# Nanobody mutations against a Clostridium helix-turn-helix protein

Greasy and charged side chains lie side by side on the helices and loops of this site. A binder has to cover the nonpolar surface without cutting polar groups off from water, unless it offers them new partners. The target is a helix-turn-helix domain-containing protein from Clostridium, possibly just one domain of it, and the binder is a nanobody (VHH). All structures and outcomes here are computed predictions, and none comes from an assay.

Target sequence: MSKVLFLRRGYAIPQELVADKLGISRKTLRKKEKGEGDFTKSEMIAYTDILKNYDPELTVDEIFFN

Starting nanobody: QVQLVESGGGLVQAGGSLRLSCAASGFTFSRKAMHWYRQAPGKEREWVAAITAVNGATHYADSVKGRFTISRDNAKNTVYLQMNSLKPEDTAVYYCNVKLRPAPGVFVDYWGQGTQVTVSA

Folding the sequences together gives this model.
């Protein structure tokens, strides 16, 4: 399980909320969360901004590059 | 010790309103997102609503969107769920929830005991 999927599920963040913010479909998001595609830089930034609203101590490095 | 205490449940007729409260203690309330879940008899617990810590953004399950409003009062360490236009399908035990991260990669869910909401036809 990727770190980003682990965190999204841990905070009970709806998949559709993330997909809408990133401008991608839920299917595309599911694939990228499983590691079946890379997040773009803009997607990583947007995803991190969402997660920091739930836990402000999270960083891009912890989420995507750990 | 983390404590979450829900209140405000009860019996109400369809179309009615209830306001649930959850008093929280044992963690830095203002820095944590808060959630409501519910569990109907014979069903799995389902997510209902969330409110973020930083910007106060709110999000809802499709089944309650437009009828329920989550809010928080950081001065009182309390999260609320205003439930309007209640339907019999909303009958469930409602749970307040916080997710804490005591160590990297470790999440701990904390739940209250729940408050029963019963919506009669």
């Amino acid at each position: 399980m990727s770190k980003v999927l682990f965190l999204r599920r841990g905070y009970a963040i709806p998949q559709e909320l993330v997909a809408d913010k990133l401008g991608i479909s839920r299917k595309t998001l599911r694939k990228k969360e499983k590691g079946e595609g890379d997040f773009t830089k803009s997607e990583m930034i947007a995803y991190t901004d969402i997660l920091k609203n739930y836990d402000p101590e999270l960083t891009v490095d912890e989420i995507f590059f750990n | 010790q983390v404590q979450l205490v829900e209140s405000g449940g009860g019996l109400v007729q369809a179309g009615g309103s209830l306001r649930l409260s959850c008093a929280a203690s044992g963690f830095t309330f203002s820095r944590k997102a808060m959630h409501w879940y519910r569990q109907a008899p014979g069903k799995e617990r389902e997510w209902v609503a969330a409110i973020t810590a930083v910007n106060g953004a709110t999000h809802y399950a499709d089944s309650v969107k437009g009828r329920f409003t989550i809010s928080r009062d950081n001065a009182k360490n309390t999260v609320y769920l205003q439930m309007n236009s209640l339907k019999p399908e909303d009958t469930a035990v409602y749970y307040c929830n916080v997710k804490l991260r005591p160590a990297p990669g470790v999440f701990v869910d904390y739940w209250g005991q729940g408050t029963q909401v019963t919506v009669s036809a």

Numbering is sequential along each chain, with no antibody scheme applied. Each variant is made from the running best and compared with it. At first that is the starting nanobody, which the prediction cannot place reliably on the target.

## 1. R101K

R101K, in the nanobody's CDR3, scores below the running best. Lysine keeps the positive charge but lacks arginine's flat guanidinium group and its wider capacity for hydrogen bonds. Neither design docks convincingly, so no contact explains the difference.

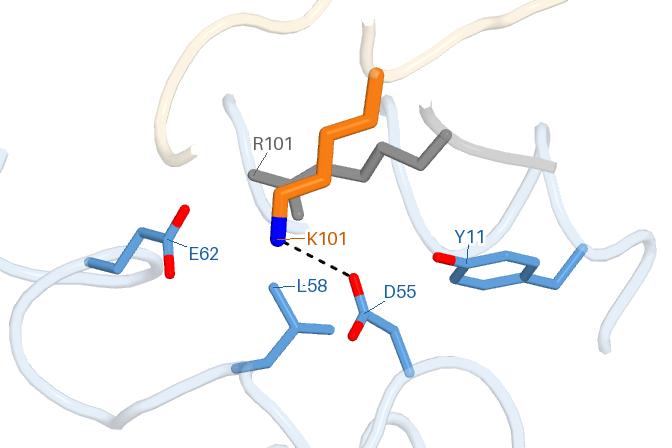
R101K is shown with the old side chain in gray, the new one in orange, and target residues Y11, D55, L58 and E62 in blue. Each close-up shows one of several predicted models, with close polar atoms joined by dashes; the discussion ignores those that don't recur across predictions.

## 2. V54L

The CDR2 mutation V54L is disfavored by the calculation. Leucine is also hydrophobic, but it is longer and branches farther from the backbone. The binding mode stays uncertain, leaving the cause of the decline open.

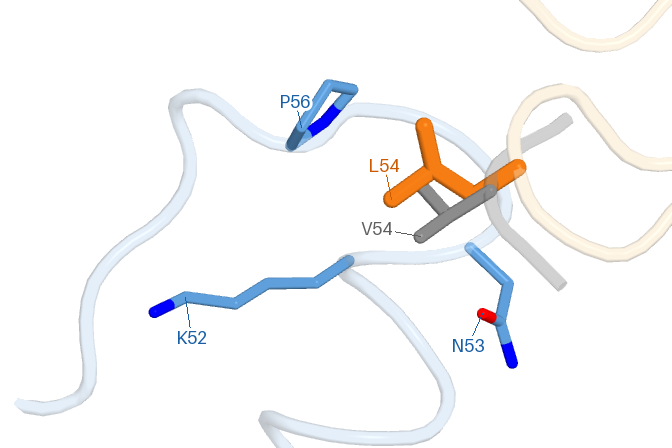
V54L is shown with target residues K52, N53 and P56.

## 3. R31D/R101G

With R31D in CDR1 and R101G in CDR3, the variant comes out behind in the prediction. One positive charge is reversed, and another gives way to flexible glycine. There is no dependable interface to inspect, and the loss cannot be assigned to either mutation.

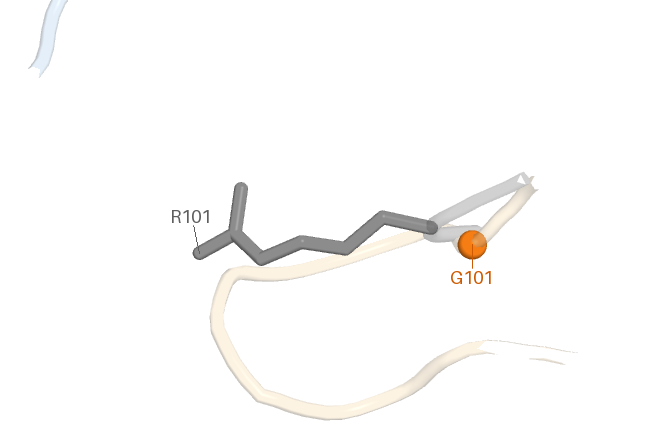
R101G is shown with the old binder laid onto the new pose and no target residue near enough to draw.

## 4. A53T

A53T, in CDR2, is about level with the running best by the score. Unlike the start, this variant has a credible pose, in which nanobody T53 hydrogen-bonds to the backbone of target N53, including through its own backbone. These contacts do not explain why the score holds still, though a small polar side chain appears to be tolerated. The mutation is not carried forward.

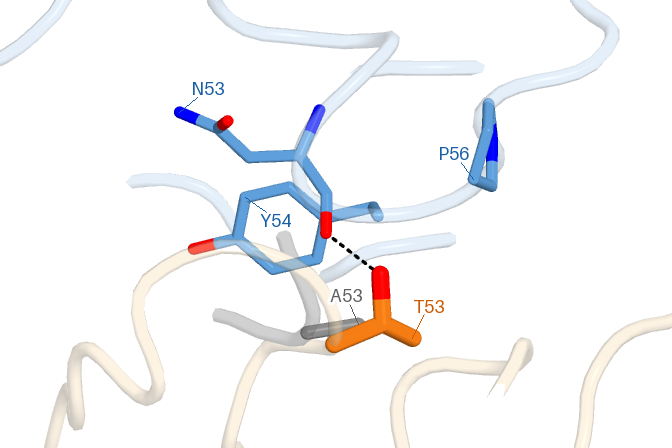
A53T is shown with target residues N53, Y54 and P56.

## 5. V54S

V54S is inferior by the score. Serine makes this CDR2 position smaller and polar, and the placement remains unresolved. Since leucine also loses, valine's compact, branched shape may matter more than hydrophobicity alone.

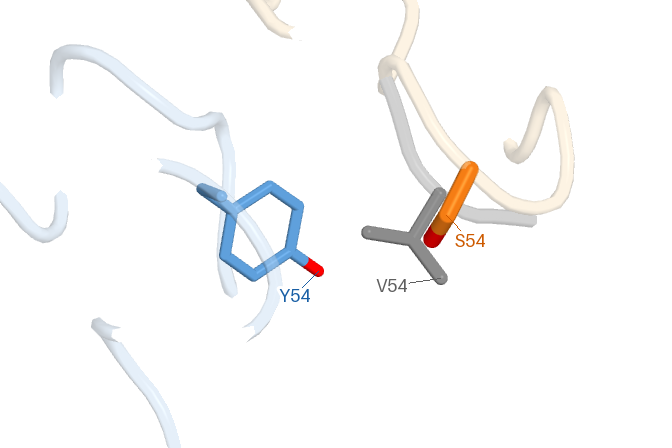
V54S is shown with target Y54, with the old binder laid onto the new pose.

## 6. A33L/K99R

Pairing A33L in CDR1 with K99R in CDR3 gives a variant that scores below the running best. Both side chains grow, and nanobody position 99 stays positive. No trustworthy pose emerges, and this result alone does not separate their effects.

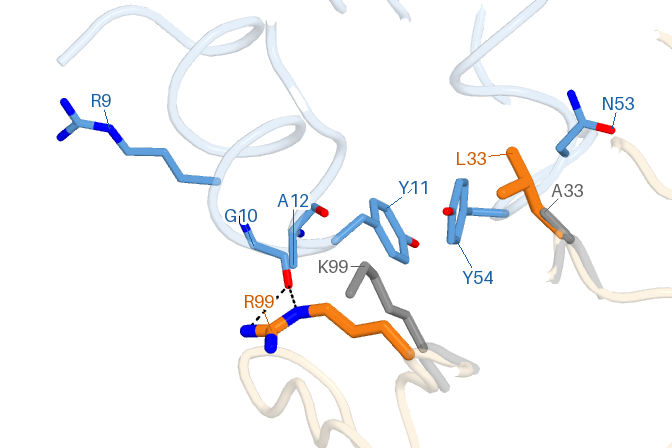
A33L/K99R is shown with target residues R9, G10, Y11, A12, N53 and Y54, with the old binder laid onto the new pose.

## 7. R31S

R31S comes out behind in the prediction. A short, neutral side chain replaces the long, charged one in CDR1. Both variants that remove nanobody R31 lose, which may point to a use for its reach or charge, but neither yields contacts that could confirm this.

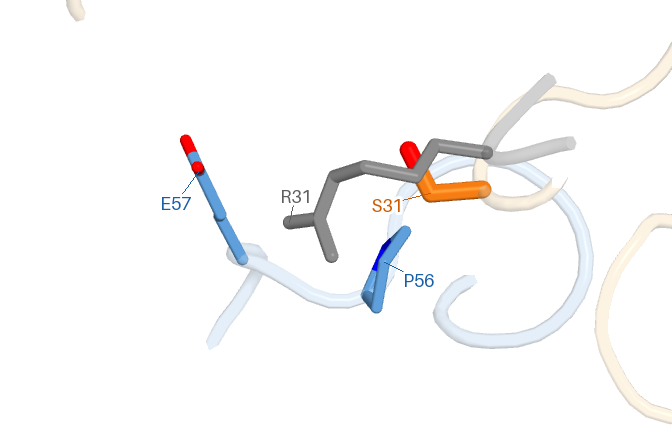
R31S is shown with target residues P56 and E57.

## 8. F107T

The calculation disfavors F107T. This CDR3 mutation trades a broad aromatic ring for a small, partly polar group. Lost nonpolar surface is a plausible cause, although the docking is uncertain both before and after.

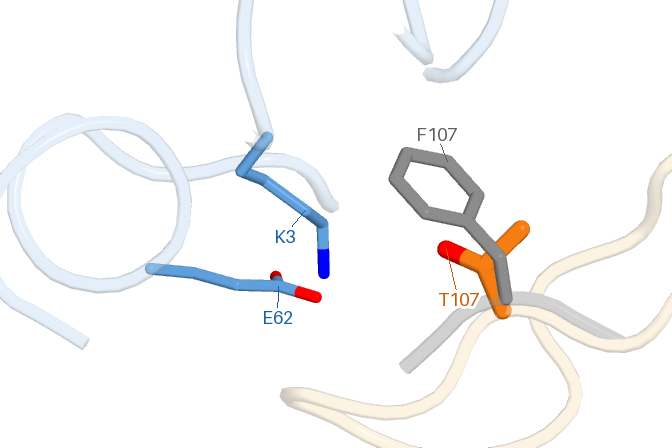
F107T is shown with target residues K3 and E62, with the old binder laid onto the new pose.

## 9. A33L

On its own, A33L is inferior by the score, so it needs no help from K99R to lower the result. This CDR1 position may have little room for more than a methyl group, but there is no reliable pose in which to look for crowding.

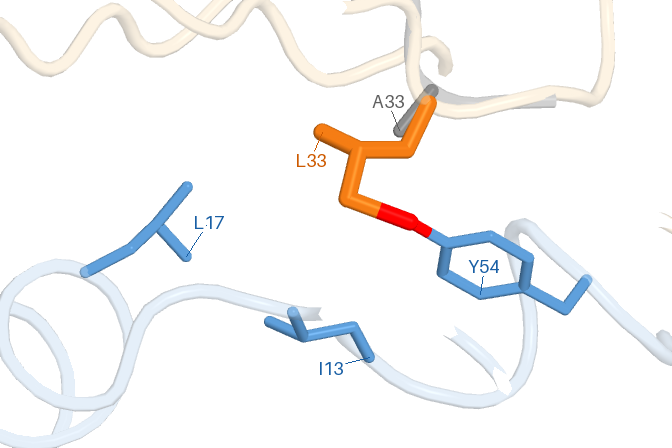
A33L is shown with target residues I13, L17 and Y54, with the old binder laid onto the new pose.

## 10. F107R

F107R scores below the running best, and the nanobody again finds no settled placement. Arginine keeps this CDR3 side chain large while making it charged. Taken with the threonine result, this suggests that the position needs nonpolar or aromatic character and that size is not enough.

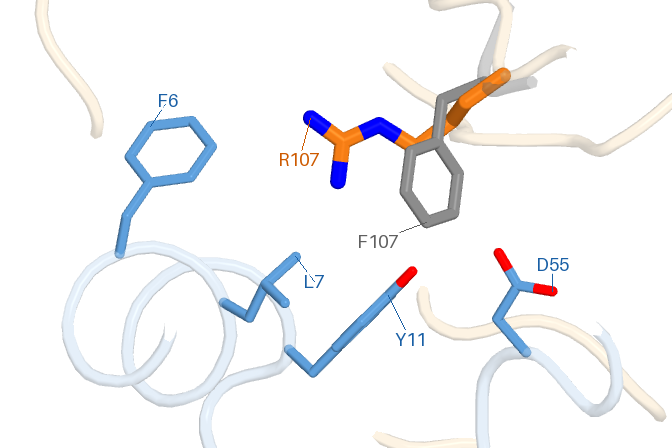
F107R is shown with target residues F6, L7, Y11 and D55, with the old binder laid onto the new pose.

## 11. K99R

K99R alone is disfavored by the calculation, so each half of variant 6 also loses separately. The pose is still doubtful. Exchanging one cation for another leaves open whether this CDR3 position suits a charge at all.

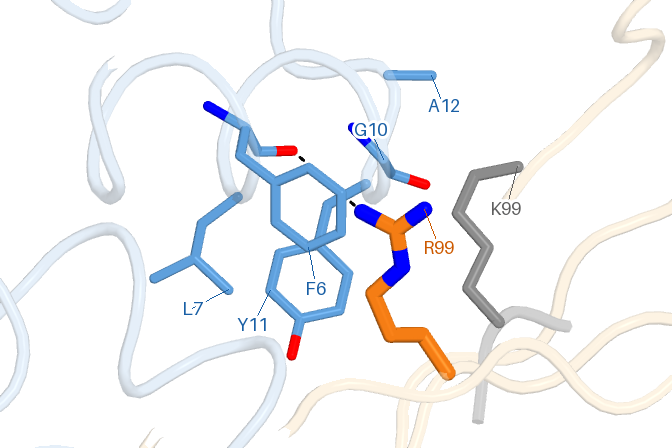
K99R is shown with target residues F6, L7, G10, Y11 and A12.

## 12. R101D

R101D comes out behind in the prediction. A short acid replaces the long basic side chain in CDR3. It could be repelled by the site's own acidic residues, but the modelled complex is too uncertain to establish that.

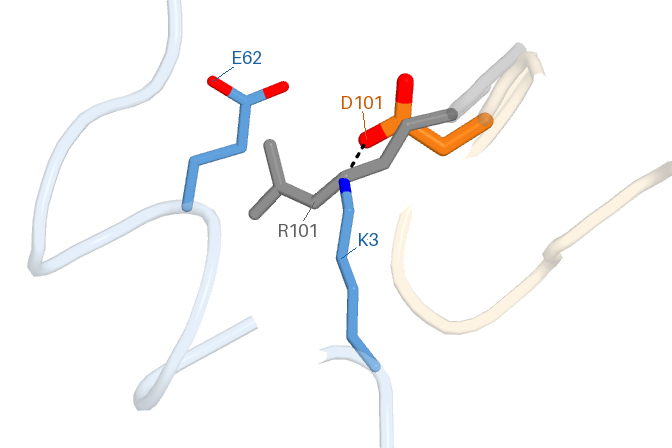
R101D is shown with target residues K3 and E62, with the old binder laid onto the new pose.

## 13. R101S

By the score, R101S is inferior to the running best, and it gives no dependable contacts. Lysine, aspartate and serine have now each lost at this CDR3 position despite their different charges. All offer less flat surface than arginine, which is one possible explanation.

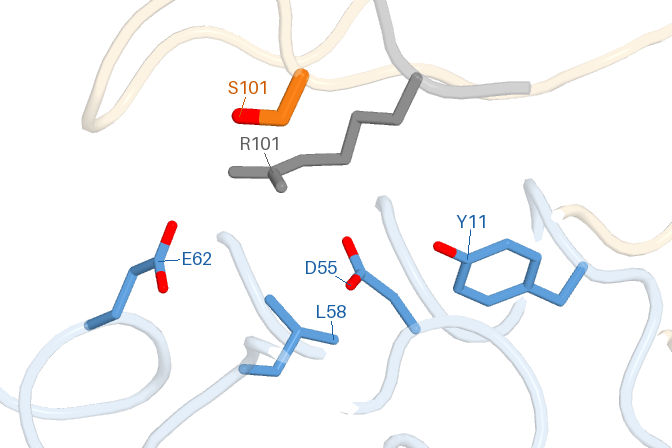
R101S is shown with target residues Y11, D55, L58 and E62.

## 14. K99L/D109F

K99L/D109F, both in CDR3, comes out far ahead in the prediction and becomes the running best. Where K99 and D109 had no defined partners, the nanobody now takes a clear pose. Its L99 rests against target G10 and Y11, and its F109 lies against target F6 and G10.

Glycine has no side chain, so target G10 leaves an open stretch of helix near two aromatic residues. Leucine and phenylalanine can plausibly cover this patch, whereas lysine and aspartate would be costly to pull out of water. That reading also fits the failure of K99R. Neither mutation is tested alone, so the credit belongs to the pair.

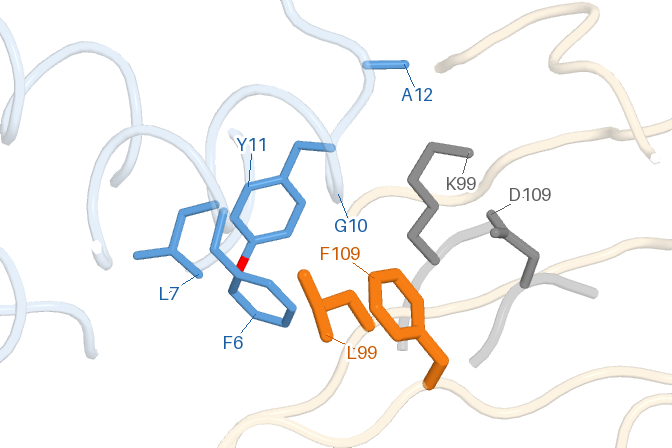
K99L/D109F is shown with target residues F6, L7, G10, Y11 and A12.

## 15. R101F

Added to K99L/D109F, R101F is superior by the score and joins the running best. Beforehand, nanobody R101 lies against target E57 and E62 and forms salt bridges with both. F101 gives up the salt bridges, still touches both glutamates, and also reaches target L58.

Salt bridges open to water often contribute little, so nonpolar contact with L58 and the glutamates' carbon chains may be worth more. A preference for a large, flat side chain would fit all the results at position 101, although the earlier variants there lack K99L/D109F.

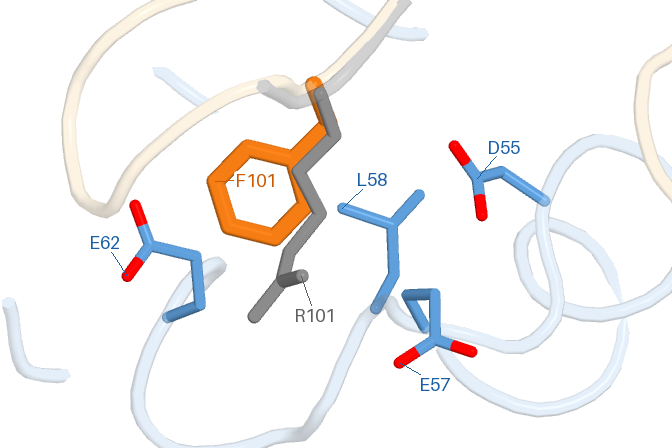
R101F is shown with target residues D55, E57, L58 and E62.

## 16. A53F

A53F scores far below the running best and is discarded. Nanobody A53 in CDR2 makes a backbone-to-backbone hydrogen bond with target N53, but with phenylalanine the whole pose becomes unreliable. Such a bond requires the chains to come close, and the ring probably cannot fit there. The smaller threonine, tried on the starting nanobody, allows that bond.

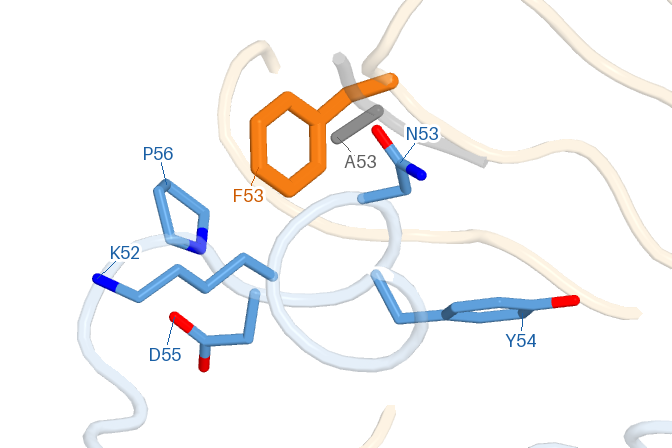
A53F is shown with target residues K52, N53, Y54, D55 and P56, with the variant laid onto the earlier design's pose.

## The resulting design

The best design overall is K99L/R101F/D109F. It is far superior to the start by the score, and its interface is predicted with confidence.

Final nanobody: QVQLVESGGGLVQAGGSLRLSCAASGFTFSRKAMHWYRQAPGKEREWVAAITAVNGATHYADSVKGRFTISRDNAKNTVYLQMNSLKPEDTAVYYCNVLLFPAPGVFVFYWGQGTQVTVSA

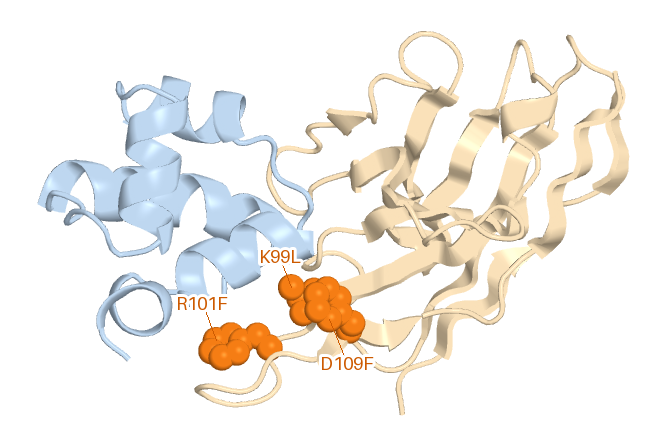
The whole final complex is shown with the target in pale blue, the nanobody in pale orange, and the side chains that differ from the start as orange spheres.

## What this target wants

The predictions favor a hydrophobic CDR3 face. Nanobody L99 and F109 together cover target F6, G10 and Y11, while F101 spans target E57, L58 and E62. Nanobody F107 meets target K3, F6, L7 and L58, which may be why polar replacements lose. At the edges, the backbone of nanobody G105 hydrogen-bonds to target E62, nanobody H35 hydrogen-bonds to the backbone of target Y11, and framework W47 touches target A12.

Along target N53 to P56, the predictions favor compact residues that let the backbones meet. Nanobody A33 pairs with the backbone of target Y54, and nanobody A53 and V54 with that of target N53, flanked by nanobody T52 and N55. In CDR1, R31 leans on target P56, and K32 forms a salt bridge with target D55, though K32 is never varied.

The calculations argue against bulk at nanobody positions 33 and 53, against leucine or serine at 54, and against shortening R31. In CDR3 they disfavor arginine at 99, threonine or arginine at 107, and small polar residues at 101. Even beside the target's glutamates, an aromatic ring at 101 is predicted to serve better than a complementary charge.